# Tuning a nanobody against a fish C-type lectin domain

The target is a C-type lectin domain-containing protein from the fish group Percomorphaceae.

Target sequence: MQIFLVILIIESQVNKLYKTCPVGWSFNHSCYLLSERSGSWDAARMDCRNRGADLLVINSPEEQNFLSTITTEVWIGLNDKEQEGMWKWVDGTPLTLTNWGRDQPDNGGEEDCVHLGGDKQKSWNDLWCSSSYQWICEKVP

Starting nanobody (VHH): QVQLQESGGGLVQAGGSLRLSCAASGSVPSRYTMTWYRQAPGKQREWVATMYSNGRTSYASSVEGRFTLSRDNAKNTVYLQMNSLKPEDTAVYYCNLQTPYGDYWGQGTQVTVSS

The two are predicted to dock like this:
């Protein structure tokens, strides 16, 4: 009886000490998943939400620099769909950190969704939300 | 609704140059984003360069300084000038046009750089 109780307590303490990401996700202070397919911004967000996550939110220069390891263009969780020119993260946080590419955003059209470009700096660019890109989901471990 | 035709590929020796064209025809809107991708045999498609709808250009680090995008709006054509070509640039090059109404792809043009 006492041996089984001690084992259960130890297993509970180990689980609390090791925050892990789901299988196939990458860890760097958060859990990240690069999609295997491409789709619209809305399809991308739906996929992340169905996984218990959301589209990537970039909170710091360190997170932005970490993402430089990605070699493909990806949707992120930034849009101005509710009000043109008022960019918001999917978690409701106002935009404070930016990494817009030169002459971006271009608010002259219906380019309401934001991707990371394929360039080394992973510059932010606004695009039509119907455009097809891979995406990154993010969740807290 | 929109058709894309790539051209300008071919065989060239290392250090040489080629100019690829991506010509859009049909109901081409006034604003579009044009991207070049390339795919070598047995490899994943990789991004090469983008001309955004406002004319800003962006390049993969592997081609920056060697490749240059330009656009002729009267012809609805985007050009990729490829200089100082290397064997590593050998691939099928595809153009992608993004518009408010949808994305369009060309069929690709082969570029082969011999050493």
């Amino acid at each position: 009886m006492q041996i089984f109780l001690v084992i259960l307590i130890i297993e509970s303490q180990v689980n609390k000490l090791y925050k892990t990401c789901p299988v196939g996700w990458s860890f760097n202070h958060s859990c990240y998943l690069l999609s295997e397919r491409s789709g619209s911004w809305d399809a991308a967000r739906m996929d992340c939400r169905n996984r218990g996550a959301d589209l990537l939110v970039i909170n710091s220069p360190e997170e932005q620099n970490f993402l430089s390891t990605i070699t493909t263009e990806v949707w992120i969780g930034l849009n101005d769909k509710e009000q043109e020119g008022m960019w918001k993260w999917v978690d409701g946080t106002p935009l404070t950190l930016t990494n817009w590419g030169r002459d971006q955003p271009d608010n002259g059209g219906e380019e309401d969704c934001v991707h990371l470009g394929g360039d080394k700096q992973k510059s932010w660019n606004d695009l039509w939300c119907s455009s097809s890109y891979q995406w990154i989901c993010e969740k807290v471990p | 609704q929109v058709q894309l035709q790539e051209s300008g590929g071919g065989l060239v020796q290392a250090g040489g140059s080629l100019r690829l064209s991506c010509a859009a025809s049909g109901s081409v809107p006034s604003r579009y984003t044009m991207t070049w991708y390339r795919q070598a045999p047995g490899k994943q498609r990789e991004w090469v360069a983008t001309m955004y709808s406002n004319g800003r250009t962006s390049y993969a680090s592997s081609v920056e300084g060697r490749f240059t995008l330009s656009r002729d709006n009267a012809k609805n054509t985007v050009y990729l000038q490829m200089n100082s070509l290397k064997p590593e640039d050998t691939a099928v090059y595809y153009c992608n046009l993004q518009t408010p109404y949808g994305d369009y792809w060309g069929q690709g043009t082969q570029v082969t750089v011999s050493s």

The target's site consists mostly of loops, which carry acidic residues such as Glu73, Asp106, Glu110 and Glu111 and the aromatic Trp128 and Tyr133. Its strands contribute His115, Asn125 and Leu127.

All structures and changes in binding described here are computed predictions, not measurements. Numbering runs sequentially along each chain, not by an antibody scheme. Mutations are always in the binder, and each mutant is compared with its parent, the best design so far.

## 1. D103N

What happens when D103N removes a negative charge from CDR3?

Result: Predicted affinity rises, and this mutant becomes the parent. Binder Asp103 hydrogen-bonds to the backbone of target Ser132, whereas Asn103 only grazes that residue. Binder Gln98 takes over the bond and gives up one to target Tyr133. This exchange does not clearly explain the gain.

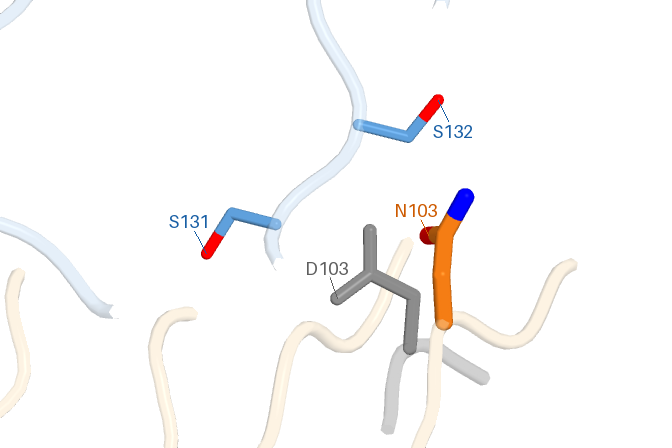
D103N beside target Ser131 and Ser132, with the old side chain gray, the new one orange and target residues blue. In every panel, a dashed line is a polar contact in that particular model; the discussion ignores those that don't recur across predictions.

## 2. N54G, P100R

How does the binder respond to N54G in CDR2 with P100R in CDR3?

Result: The pair raises predicted affinity and is carried forward. Binder Arg100 keeps proline's contact with target Trp128 and backbone bond to Ser130, and adds a salt bridge to target Glu110. Binder Gly54 bonds through its backbone to target Asp106, replacing asparagine's bond to the target Asp103 backbone. A positive charge plausibly suits this acidic loop, though either mutation could be responsible.

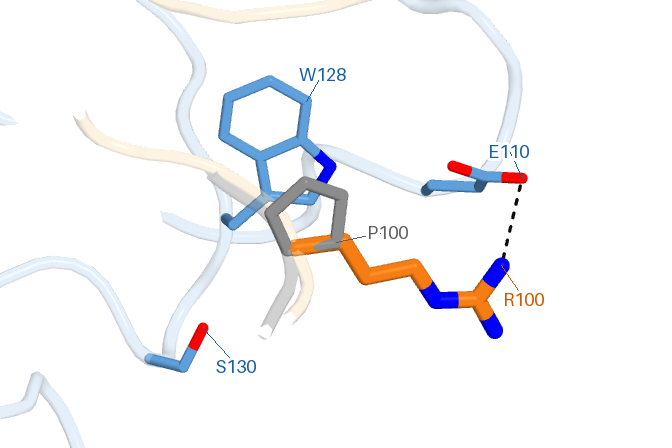
P100R with target Glu110, Trp128 and Ser130.

## 3. Y32Q, R56K, R100A

What comes of combining Y32Q, R56K and R100A, one in each CDR?

Result: Predicted affinity falls sharply. Binder Ala100 still touches target Trp128 but loses the Glu110 salt bridge and Ser130 bond. Binder Lys56 keeps a hydrogen bond to target Asn125 but loses the one to the Arg102 backbone. Binder position 32 stays peripheral, so the lost polar contacts are the likelier cause.

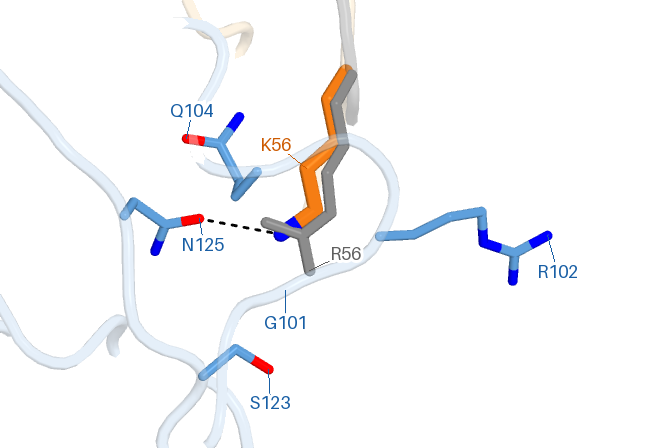
R56K near target Arg102, Gln104 and Asn125.

## 4. Y32H, R56K, T99S

And if R56K comes with Y32H and the CDR3 mutation T99S?

Result: There is a fall in predicted affinity. Binder Lys56 holds target Asn125 but lacks arginine's contacts with target Gly101 and Arg102. Binder positions 32 and 99 hardly reach the target before or after. The milder loss here suggests that R100A hurts the previous mutant, although other mutations differ too.

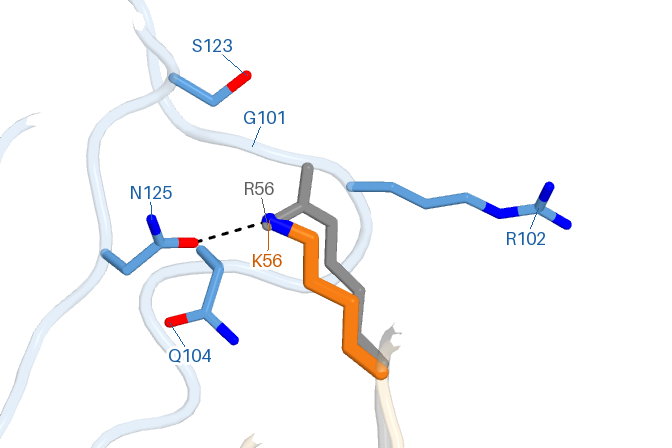
R56K alongside target Gly101, Arg102 and Asn125.

## 5. Y32F, T50H

What do Y32F in CDR1 and T50H in CDR2 do together?

Result: They lower predicted affinity. Binder Phe32 remains marginal, while His50 goes beyond threonine's light contact to hydrogen-bond with target Glu73 and lie against Tyr133. In the binder's framework, Trp47 gains a bond to that glutamate, but Tyr37 loses its bond and packing there. Binder Arg56 also loses packing with target Arg102. Histidine may be displacing useful contacts as it makes its own.

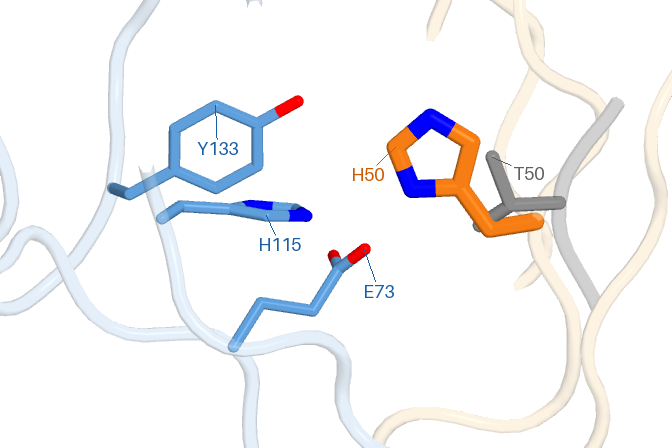
T50H with target Glu73, His115 and Tyr133.

## 6. Y32S, Y52F

How does replacing two tyrosines, through Y32S and Y52F, turn out?

Result: Predicted affinity drops. In CDR2, binder Phe52 still rests against target Asn125 and Leu127, but without tyrosine's hydroxyl it cannot hydrogen-bond to target His115 and Asn125. That is the probable cost, since binder position 32 has little contact either way.

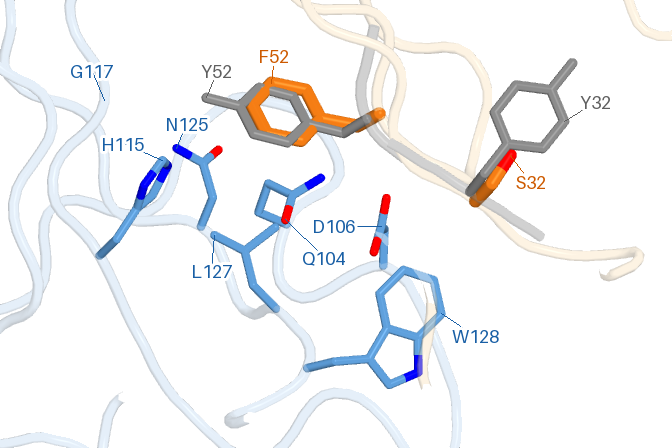
Y52F and Y32S with target His115, Asn125, Leu127 and Trp128.

## 7. R56N, Q98Y

What if R56N shortens a CDR2 side chain while Q98Y puts a ring in CDR3?

Result: A large fall in predicted affinity follows. Binder Asn56 trades the bond to target Asn125 for one to Gln104. Binder Tyr98 retains most of glutamine's contacts but not its bond to target Ser131, and binder Arg100 loses its backbone bond to target Ser130. The bulky ring may shift CDR3, but the two mutations cannot be separated.

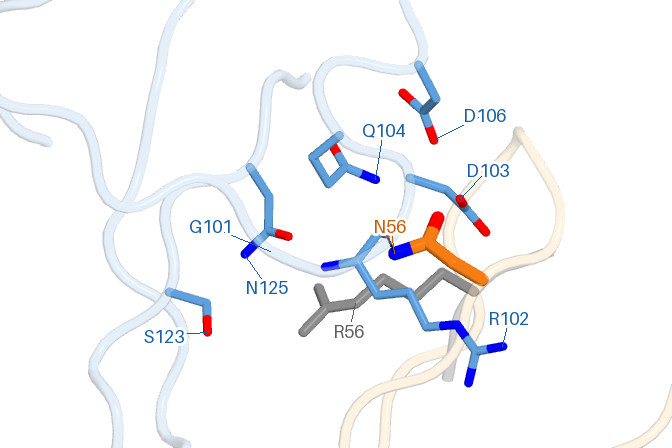
R56N near target Arg102, Asp103, Gln104 and Asn125.

## 8. Y32W, T33H, Y52W

How do the larger side chains of Y32W, T33H and Y52W fare?

Result: This mutant's predicted affinity falls. Binder Trp52 keeps tyrosine's packing but loses the bonds to target His115 and Asn125. In CDR1, Trp32 stays peripheral, while His33 newly engages target Glu111 and Trp128. Binder Ser53 loses its own bond to that glutamate, and CDR3 loses bonds to target Ser130 and Ser132. The new contacts, including some from binder Gln98, apparently fail to compensate.

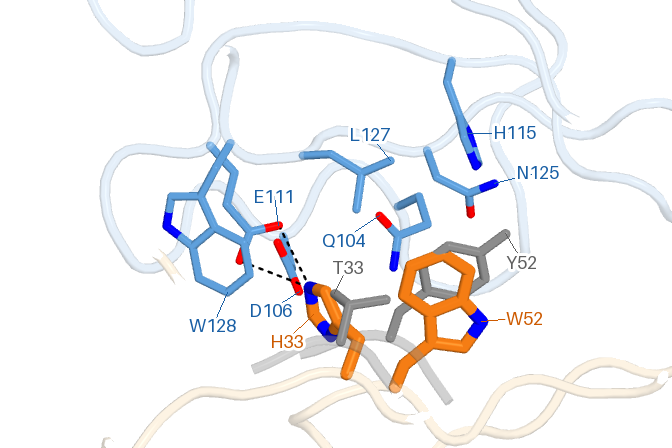
Y52W and T33H with target Glu111, His115, Asn125 and Trp128.

## 9. R31I

What does the hydrophobic substitution R31I do in CDR1?

Result: It lowers predicted affinity. Binder Ile31 preserves contact with target Trp128 but cannot form arginine's salt bridge to Glu111, which suggests that charge or polarity matters here. Indirect changes may contribute: binder Arg100 loses its bond to target Ser130, while binder Gln98 gains one to target Tyr133.

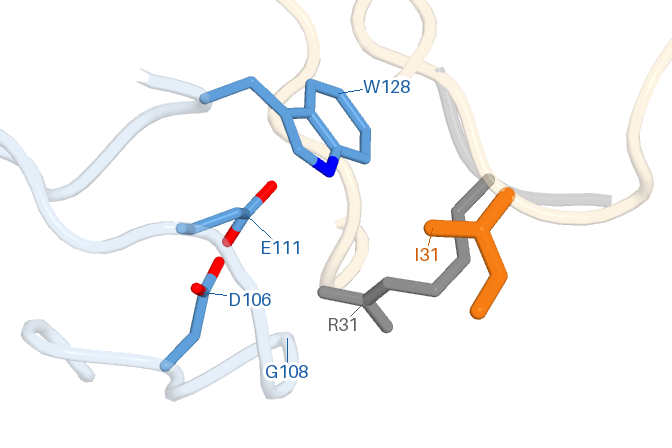
R31I beside target Asp106, Glu111 and Trp128.

## 10. N103Y

What is the effect of an aromatic ring introduced by N103Y?

Result: Predicted affinity holds about steady, and the parent is kept. Binder Asn103 bonds to the target Ser130 backbone in this parent, whereas Tyr103 leans against target Ser132. The two contacts may be of similar worth.

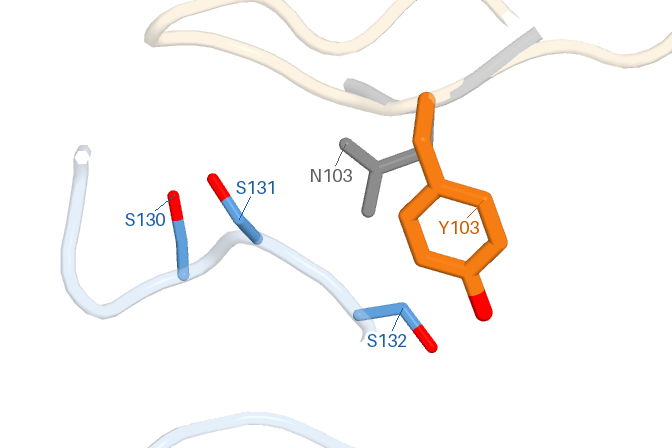
N103Y with target Ser130, Ser131 and Ser132.

## 11. Q98P

How does CDR3 take the proline of Q98P?

Result: Predicted affinity falls steeply. Binder position 98 loses its bonds to target Ser131 and Ser132 and its contact with Tyr133, although the CDR3 backbone finds new bonds to target Trp128 and Ser130. Farther away, binder Arg31 lets go of target Glu111 and Trp128, and binder Tyr37 loses packing with target Glu73. Proline's constrained backbone may reshape the loop and disturb the wider interface.

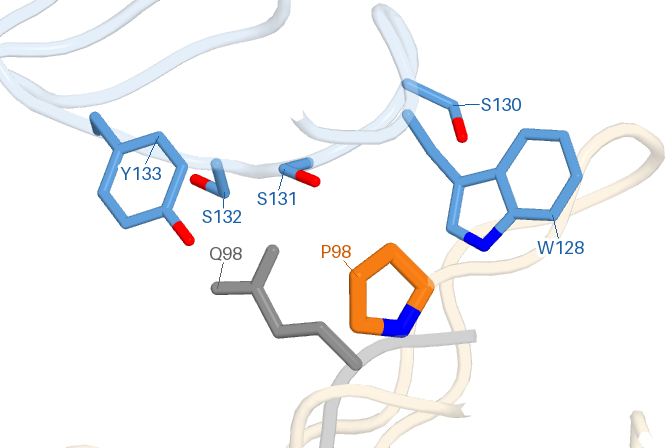
Q98P among target Trp128, Ser131, Ser132 and Tyr133.

## 12. R31W, T99Y, N103D

What follows from R31W, T99Y and the reversion N103D?

Result: Predicted affinity drops far below the parent's. The mutant cannot be placed reliably on the target, so its contacts are unknown. Tryptophan cannot reproduce the salt bridge from binder Arg31 to target Glu111, and the two large rings may be hard to accommodate.

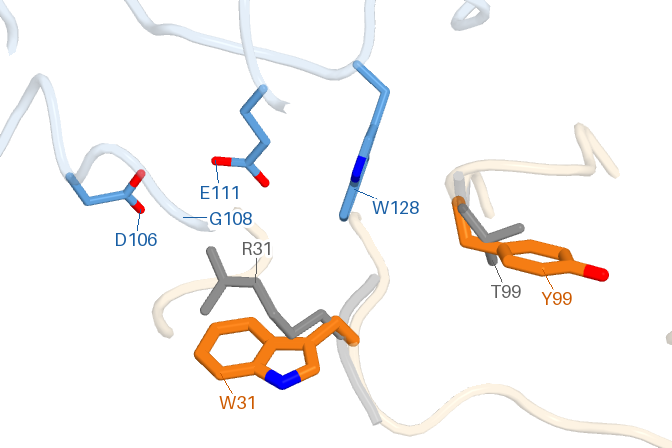
R31W and T99Y with target Asp106, Glu111 and Trp128.

## 13. R56S, Q98K, N103D

What if N103D is joined instead by R56S and Q98K?

Result: Predicted affinity rises, and all three mutations pass into the new parent. Binder Ser56 keeps the bond to the target Arg102 backbone and exchanges target Asn125 for Gln104. Binder Lys98 lies along target Ser131 and Tyr133, keeping the bond to the Ser132 backbone but not the one to Ser131. Binder Asp103 engages target Ser132 in place of Ser130, and binder Thr33 settles against target Leu127. The gain may reflect a closer overall fit, and no single mutation can be credited.

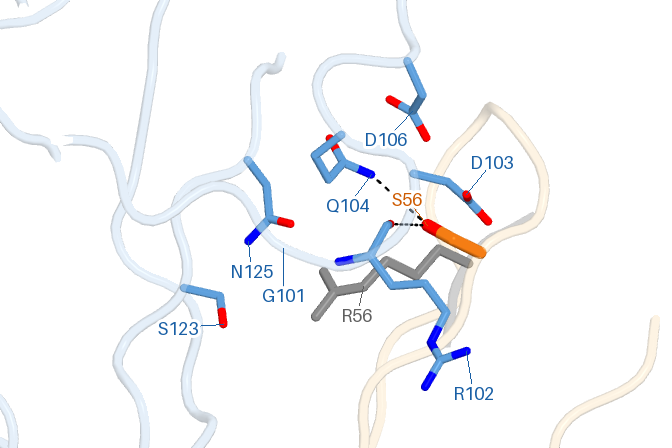
R56S near target Arg102, Gln104 and Asn125.

## 14. T99I, R100I

How do adjacent isoleucines from T99I and R100I affect the design?

Result: The fall in predicted affinity is large, and the modelled complex is too uncertain to interpret. In the parent, Thr99 makes little contact, but Arg100 engages target Glu110, Trp128 and Ser130. Losing its salt bridge is a plausible cause, as with R100A.

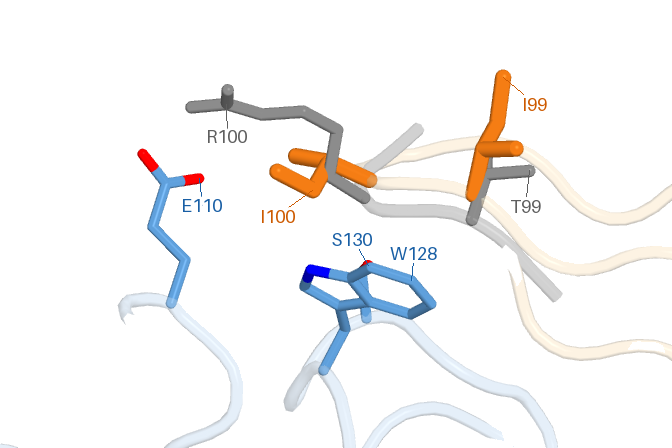
R100I and T99I with target Glu110, Trp128 and Ser130.

## 15. K98A

What happens when K98A trims the lysine to a methyl group?

Result: Predicted affinity declines. Binder Ala98 only brushes the target, losing the packing along target Ser131 and Tyr133 and the bond to Ser132. Binder Thr33 and Asp103 lose packing too. A long side chain with a polar tip seems to help seat this region.

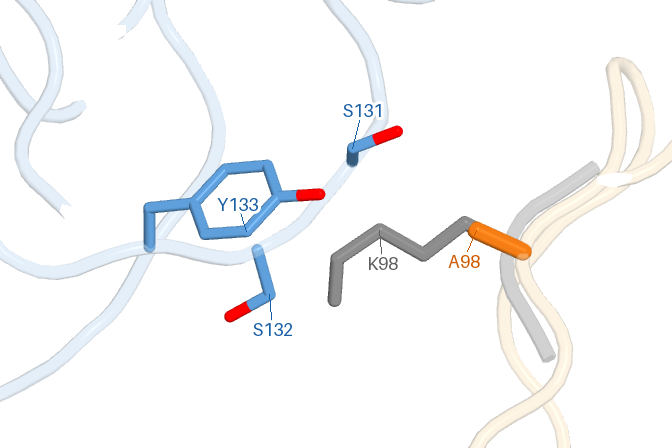
K98A beside target Ser131, Ser132 and Tyr133.

## 16. T50R, D103L

Where does pairing T50R in CDR2 with D103L in CDR3 lead?

Result: Predicted affinity falls a long way, and no dependable arrangement on the target emerges. Leucine's side chain cannot replace the bond from binder Asp103 to target Ser132, but earlier mutants tolerate losing a bond at this position. Crowding by binder Arg50 near target Glu73 is therefore a reasonable, unproven suspect.

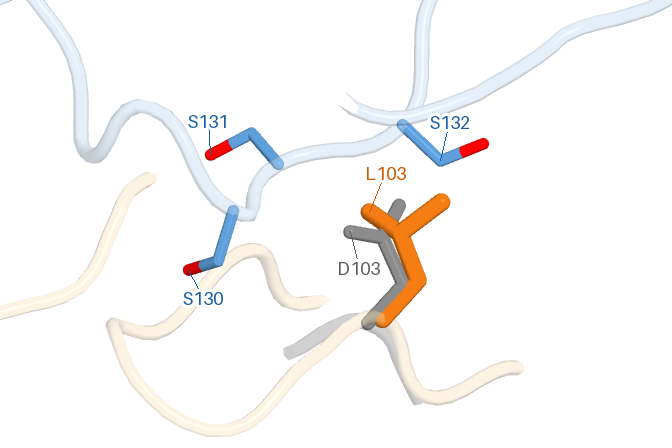
D103L, laid onto the parent's pose, with target Ser130, Ser131 and Ser132.

## 17. Y52G

What does Y52G, which removes a CDR2 side chain, do alone?

Result: It sharply lowers predicted affinity and leaves the binder's placement uncertain. Glycine offers neither tyrosine's bonds to target His115 and Asn125 nor its ring against Leu127. The milder losses in mutants carrying phenylalanine or tryptophan here suggest that the ring matters as well as the hydroxyl.

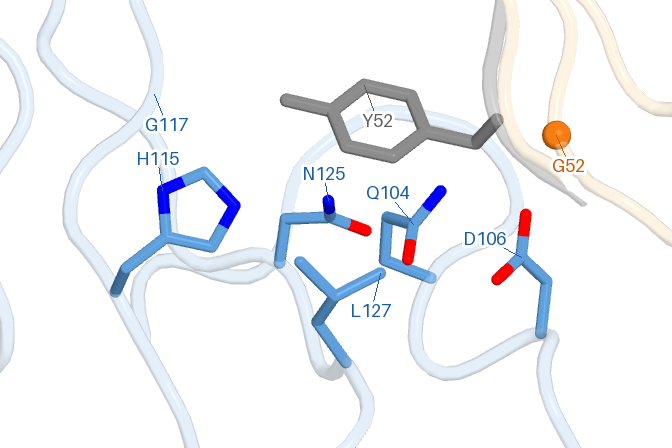
Y52G with target His115, Asn125 and Leu127.

## 18. Y52D, Y59L

How does the CDR2 pair Y52D and Y59L perform?

Result: Predicted affinity falls heavily, with no trustworthy model of the new contacts. Binder Tyr59 only skims target Asp119 in the parent, so losing binder Tyr52 is the likelier cause. Aspartate lacks its ring and reach, and brings negative charge to an acidic site.

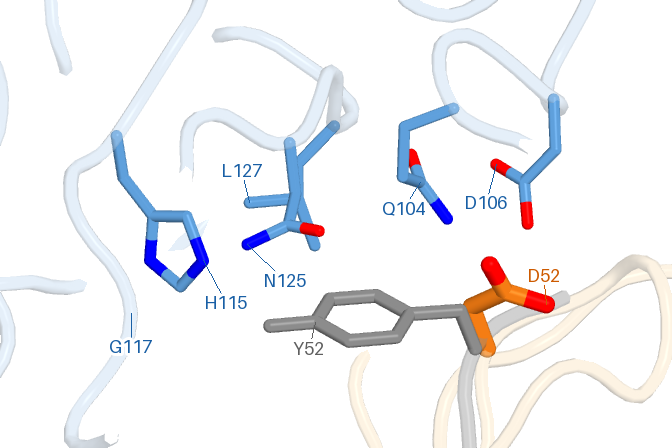
Y52D, laid onto the parent's pose, with target Asp106, His115, Asn125 and Leu127.

## The final design

Mutant 13 is the best overall, with a confidently modelled interface and predicted affinity far above the start. It carries N54G, R56S, Q98K and P100R, while binder position 103 is back to aspartate.

Final sequence: QVQLQESGGGLVQAGGSLRLSCAASGSVPSRYTMTWYRQAPGKQREWVATMYSGGSTSYASSVEGRFTLSRDNAKNTVYLQMNSLKPEDTAVYYCNLKTRYGDYWGQGTQVTVSS

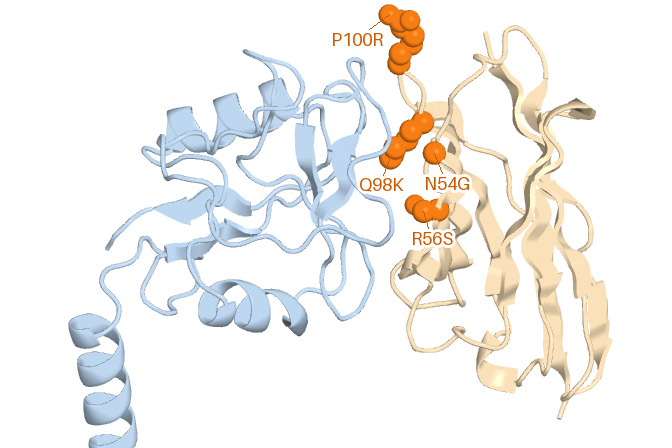
The whole final complex, with the target pale blue, the binder pale orange and side chains that differ from the start as orange spheres.

## What does this target want from a binder?

The predictions favor tyrosine at binder position 52, with its ring against target Leu127 and its hydroxyl reaching His115 and Asn125. They also favor arginine at binder positions 31 and 100, both touching target Trp128. In the final model, Arg100 pairs with target Glu110, while Arg31 hydrogen-bonds to target Asp106 and Asn107. Binder position 98 does best with a long, flexible, polar side chain, lysine or glutamine, beside target Ser131 to Tyr133.

In CDR2, small Gly54 and Ser56 fit, though neither is tested alone. Binder Tyr37, Trp47 and Ser53 supply further contacts but are never mutated, and binder position 103 accepts aspartate, asparagine or tyrosine.

The predictions disfavor removing the binder's ring at 52, placing proline or alanine at 98, and putting isoleucine at 31. On the weaker evidence of combined mutations, they also disfavor hydrophobic replacements for Arg100 and bulky side chains at 50.